Mutating a minibinder against an NTPase from Euryarchaeota

Target NTPase (possibly a single domain of it): MIIVITGEKHVGKTTVLKKIIENLGKDIFGVISESFNDGFWVEDLNTKEKRVLASKNKIGFKLRGYYFDPEVIKFVKKALERKGEILVYDEIGYLEMNGFIDVFKYLKKNSIVIVRKDILKDVLKKMDEYKVFTVTKKNRNVIANKILELCNNIF

Starting binder, 91 residues: HEEQVDLSKFEKDLKAIKDPKLAFRIFLKHLELLIEVFAENPKNELGLRNISSLVKAGINAGVVTLKEAEKLMKENGLTKEEIERVRERVQ

The site on the target was a hydrophobic patch formed by Ile59, Phe61, Pro70, Ile73 and Phe100, bordered by the charged Arg64, Glu71, Lys77 and Asp102. The starting binder covered it with its N-terminal loop and first two helices. All structures and binding changes here were computed, and nothing was measured at the bench. Each step added mutations to the best design so far, which I call the template.

1. The binder bearing Asn41Ser was predicted to stick to the target about as well as the template. Neither side chain made steady contact with the target from this loop position, so shortening it had little to disturb. The template kept Asn41.

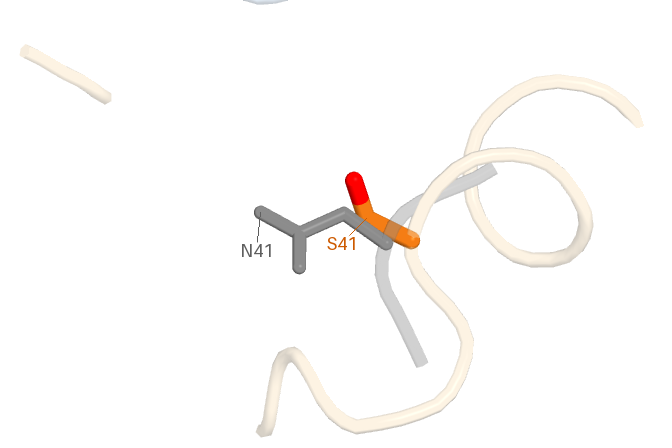
Asn41Ser, with the old side chain gray and the new one orange; target residues, blue in the close-ups, are too distant to appear here. Only one of the repeated predictions is pictured each time, with dashes for its possible hydrogen bonds; the text counts only contacts that most of the models share.

2. The short version for Val5Glu plus Lys29Val: much worse predicted binding, with no reliable bound pose. In the template, loop residue Val5 lay against target Phe61 and Phe100, while Lys29 on helix 2 formed a salt bridge with target Glu71. Either putting a charge against aromatic rings or deleting the ion pair could have been responsible.

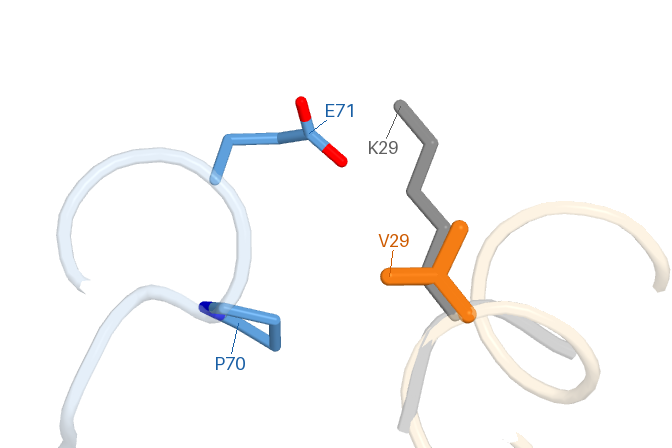
Lys29Val overlaid on the template's pose, with target Pro70 and Glu71.

3. Introducing Phe10Leu and Val37Ala raised the binder's predicted affinity substantially. On helix 1, Phe10 had rested on target Ile59 and Gly60, which leucine only grazed. On helix 2, Val37 had touched target Gly99 and Phe100, and alanine kept just Phe100. Elsewhere, binder Glu3 gained a hydrogen bond to the backbone of target Arg64, and binder Lys9 reached the target's Lys58 backbone and Tyr67. Smaller side chains may have let the binder settle better, though I can't credit either mutation alone. Both went into the template.

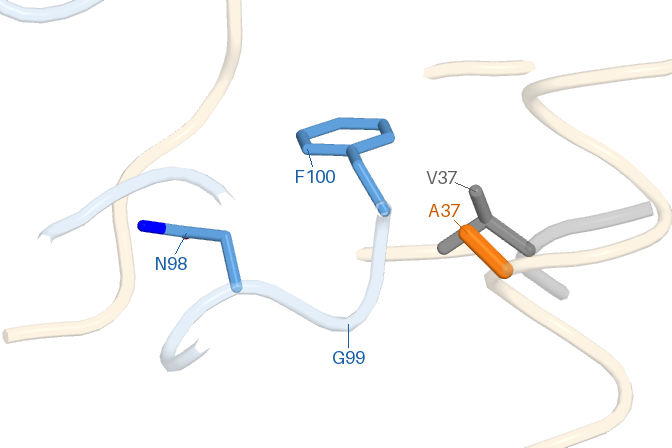
Val37Ala beside target Asn98, Gly99 and Phe100.

4. Here's my read on Asp13Pro with Glu40Tyr: a large loss in modelled affinity. Asp13 had leaned on target Ile59, and Glu40 on helix 2 had sat near the like charge of target Asp102. The variant could not be placed with confidence. Proline may have disrupted helix 1, outweighing any relief from charge repulsion, but the bulky tyrosine was a suspect too.

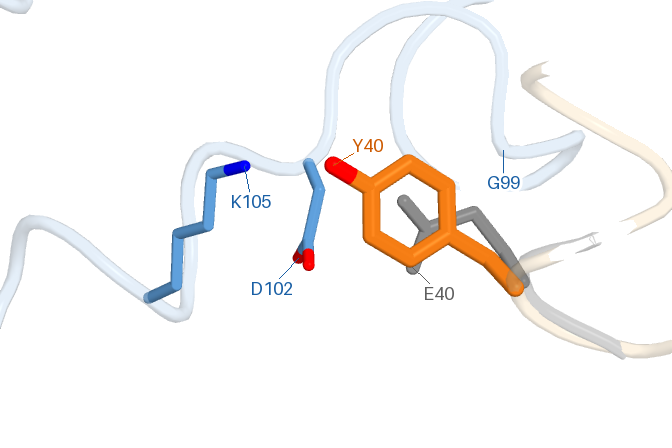
Glu40Tyr overlaid on the template's pose, with target Gly99, Asp102 and Lys105.

5. If Gln4Glu were made, binding would be expected to stay about the same. This loop position had no lasting target contact before or after, so the added charge apparently had nothing to pair or clash with. Gln4 stayed.

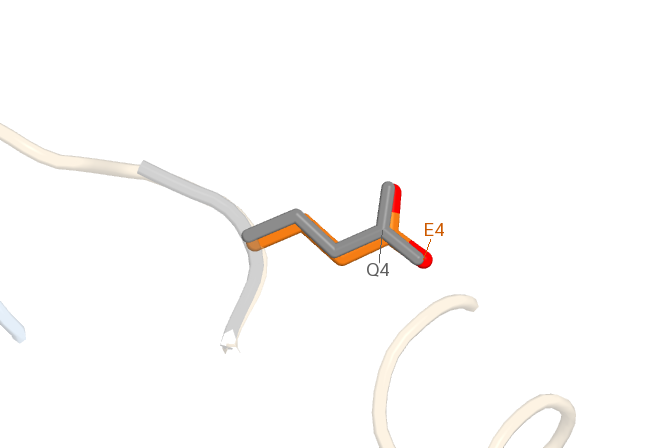
Gln4Glu, with no target residue near enough to draw.

6. The binder bearing Asp13Trp and Ile26Phe was predicted to hold the target far more weakly than the template. Asp13 on helix 1 and Ile26 on helix 2 had both touched target Ile59, and the variant had no dependable pose. Large rings may have crowded that spot, although their separate effects were unresolved.

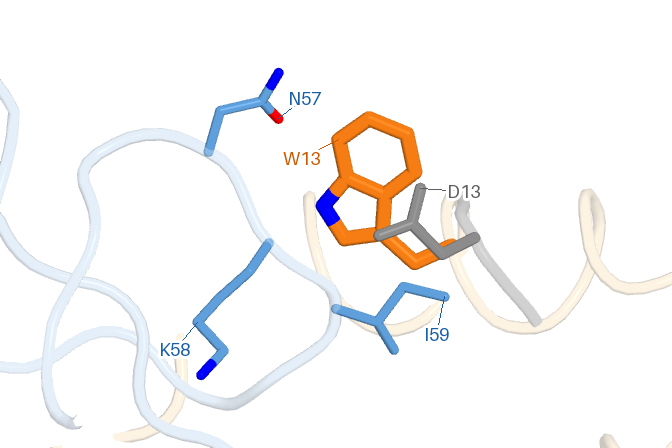
Asp13Trp overlaid on the template's pose, with target Asn57, Lys58 and Ile59.

7. The short version for Ile26Val: binding was predicted to be much weaker. Valine is only a carbon smaller than the isoleucine that met target Ile59, yet the binding mode became uncertain. I suspect that the full reach of isoleucine mattered, either for that contact or for the binder's own packing.

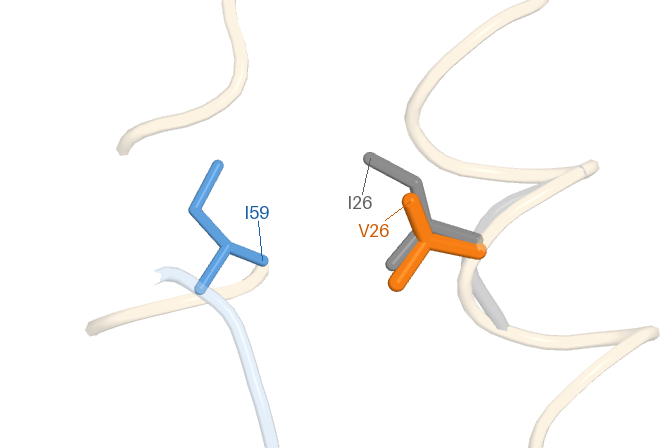
Ile26Val overlaid on the template's pose, with target Ile59.

8. Introducing Glu3Tyr sharply lowered the computed affinity. From the N-terminal loop, Glu3 had lain along target Leu63 and Arg64, forming a salt bridge with the arginine and a hydrogen bond to its backbone, while its own backbone bonded to target Asn98. Tyrosine cannot supply that ion pair, which may be why no convincing complex emerged.

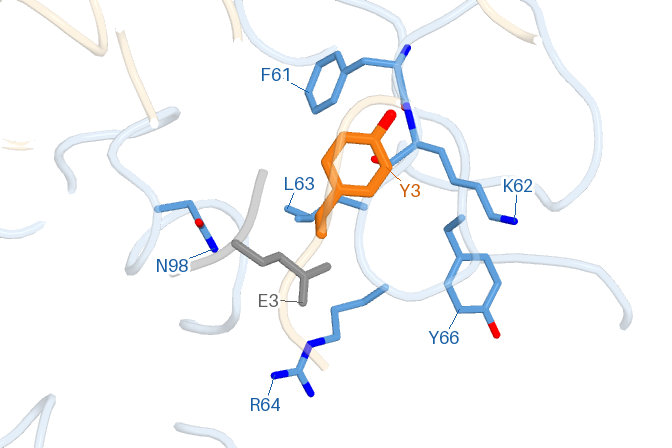
Glu3Tyr overlaid on the template's pose, with target residues including Leu63, Arg64 and Asn98.

9. My read on Glu3Leu with Leu33Phe: a big drop in predicted affinity. Leu3 still touched target Leu63, Arg64 and Asn98, but without the salt bridge or hydrogen bonds, and binder His1 lost its hold on target Ile119 and Asp122. On helix 2, Phe33 met the same target residues as leucine had: Phe61, Pro70, Ile73 and Phe100. The missing polar contacts would fit step 8, but crowding by Phe33 remained possible.

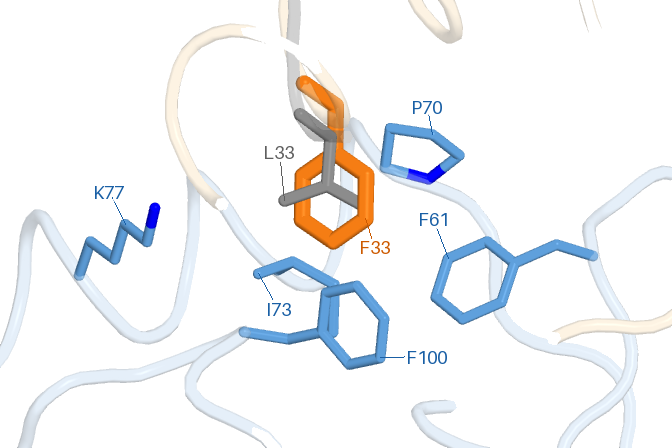
Leu33Phe among target Phe61, Pro70, Ile73, Lys77 and Phe100.

10. If Glu36Gln were made, binding would be expected to be badly compromised. The salt bridge from this helix 2 position to target Lys77 became an ordinary hydrogen bond. Binder Glu3 also lost its bond to the target's Arg64 backbone, and binder Ile26 left target Ile59. Since glutamine is nearly the same shape as glutamate, the charge seemed to be what counted.

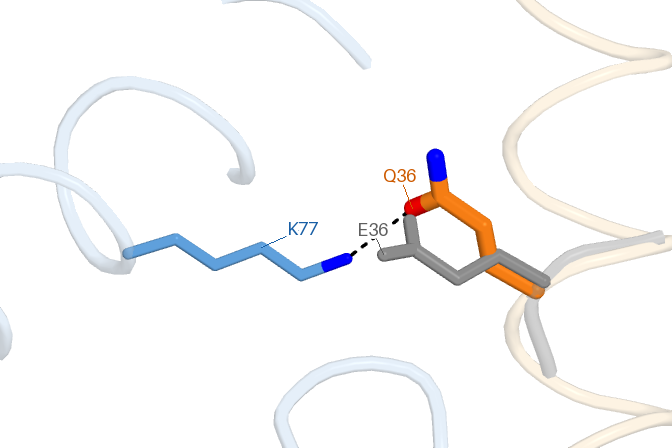
Glu36Gln beside target Lys77.

11. The binder bearing Lys29Tyr was expected to stick far less well than the template. Lys29 had paired with target Glu71, despite the nearby positive charge of target Lys74, and the tyrosine variant had no trustworthy pose. As in step 2, the salt bridge was given up, and it was plausibly worth more than any repulsion removed.

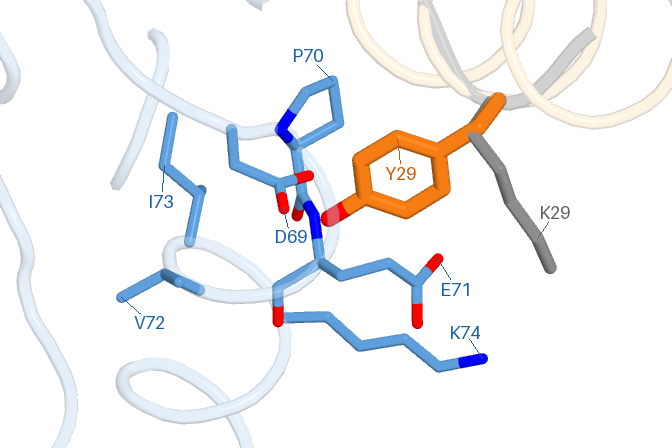
Lys29Tyr overlaid on the template's pose, with target residues including Pro70, Glu71 and Lys74.

12. In short, for Glu2Lys plus Glu3Val: far worse computed binding. Loop residue Glu2 had only brushed target Met97 and Asn98, whereas Glu3 had gripped target Arg64. The variant's placement was uncertain. Losing Glu3 was the likelier cause given step 8, though Lys2 was never tested alone.

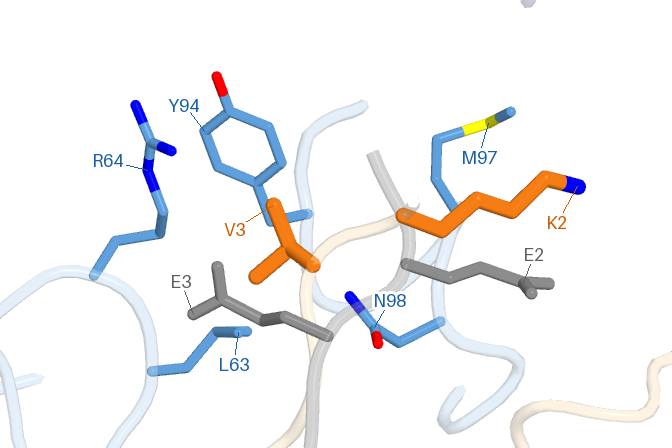
Glu2Lys and Glu3Val with target Leu63, Arg64, Tyr94, Met97 and Asn98.

13. Introducing Leu34Phe raised the modelled affinity. From helix 2, leucine had reached only target Phe100, while phenylalanine touched both Phe61 and Phe100. The larger, flat side chain presumably covered this aromatic patch more completely. Phe34 joined the template.

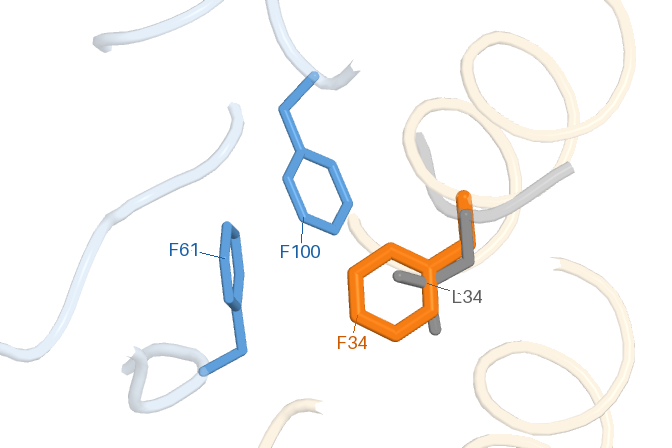
Leu34Phe beside target Phe61 and Phe100.

14. My take on Lys9Gln with Asp13Thr, both on helix 1: a predicted loss in affinity. Gln9 lay against target Lys58 and Tyr67 but lacked lysine's hydrogen bond to the Lys58 backbone, and Thr13 no longer held target Ile59. Binder Glu3 and His30 lost their bonds to the target backbone at Arg64 and Phe61, and binder Leu10 came off target Gly60. That suggested a wider loosening, which either mutation could have started.

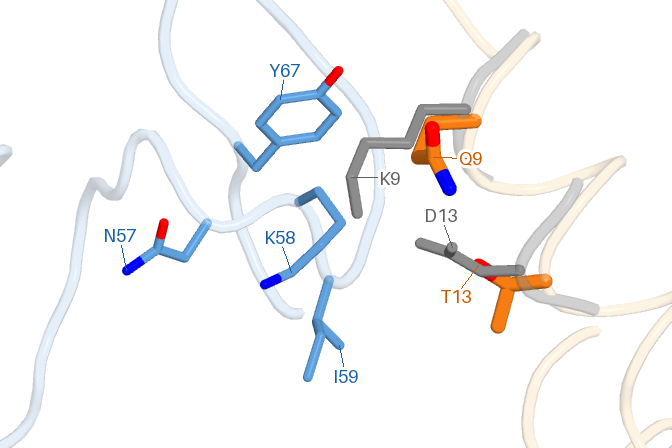
Lys9Gln and Asp13Thr with target Asn57, Lys58, Ile59 and Tyr67.

15. If Lys9Glu were made, binding would be expected to suffer severely. Glutamate kept the contact with target Tyr67 but lost the bond to the target's Lys58 backbone. Lysine can donate a hydrogen bond to a backbone carbonyl, whereas a carboxylate cannot and may be repelled. That could explain a steeper fall than with neutral glutamine in step 14.

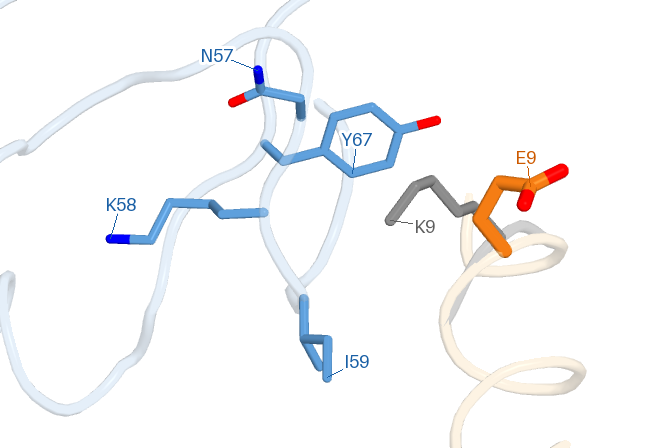
Lys9Glu with target Asn57, Lys58, Ile59 and Tyr67.

16. The binder bearing Leu10Tyr was predicted to bind much worse than the template. Leucine had touched target Gly60, and tyrosine added Ile59. However, binder Lys9 lost its bond to the target's Lys58 backbone, and binder His30 lost both its packing and its hydrogen bond with target Phe61. A ring here may have propped the interface open, consistent with step 3.

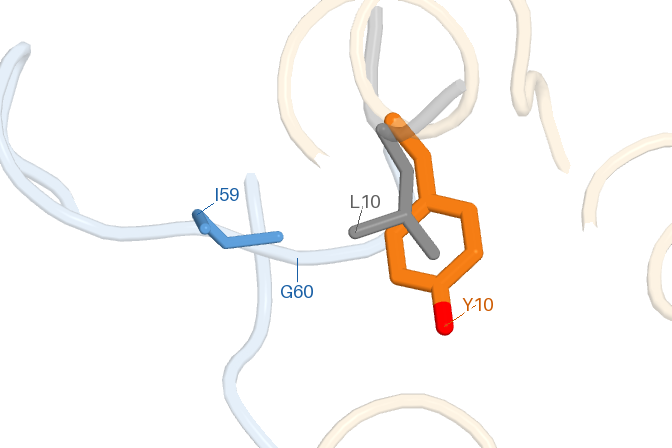
Leu10Tyr beside target Ile59 and Gly60.

17. The short version for Phe34Val plus Ala37Ser: far poorer predicted binding, with no well-defined complex. Phe34 had covered target Phe61 and Phe100, and Ala37 had also touched Phe100. Valine offers less reach and suits helices less well, while serine brings a hydroxyl to a greasy surface. Either could have hurt.

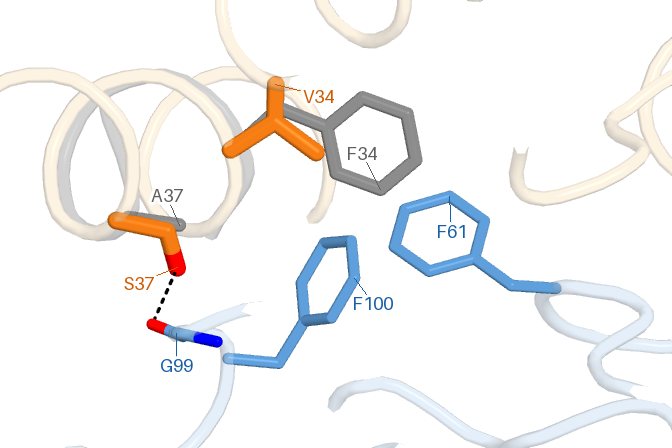
Phe34Val and Ala37Ser with target Phe61, Gly99 and Phe100.

18. Introducing Phe34Trp greatly lowered the predicted affinity. Phenylalanine had fitted against target Phe61 and Phe100, but tryptophan gave no credible pose. Because the move from leucine to phenylalanine had helped, my inference was a size limit that the indole ring exceeded.

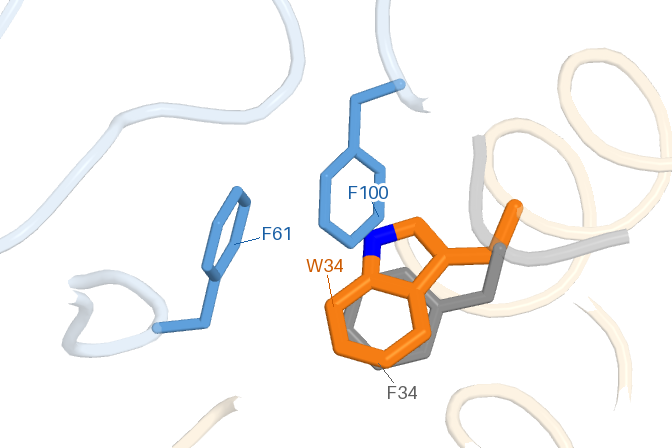
Phe34Trp beside target Phe61 and Phe100.

The best design was the template from step 13, carrying Phe10Leu, Leu34Phe and Val37Ala. It had a confidently modelled interface and was predicted to bind far better than the starting binder.

Final binder: HEEQVDLSKLEKDLKAIKDPKLAFRIFLKHLELFIEAFAENPKNELGLRNISSLVKAGINAGVVTLKEAEKLMKENGLTKEEIERVRERVQ

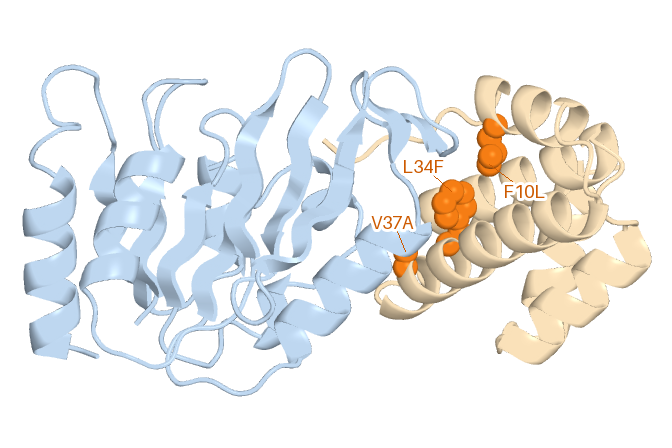
The whole final complex, with the target pale blue, the binder pale orange and the side chains changed by Phe10Leu, Leu34Phe and Val37Ala as orange spheres.

For this target, the predictions favored a carefully sized hydrophobic center. That meant binder Val5, Leu7, Leu33 and Phe34 over the target's Phe61 and Phe100 patch, Ile26 against target Ile59, and the smaller pair Leu10 and Ala37 alongside. Around the center they favored complementary charges, with binder Glu3, Lys29 and Glu36 facing target Arg64, Glu71 and Lys77, respectively. Binder Asp6, Lys9 and His30 added hydrogen bonds to the target backbone, while positions 4 and 41 tolerated the mild swaps tried. The things to avoid, by these predictions, were removing those salt bridges, reversing the charge at binder position 9, shortening Ile26, and overfilling the interface with tyrosine at 10 or tryptophan at 34.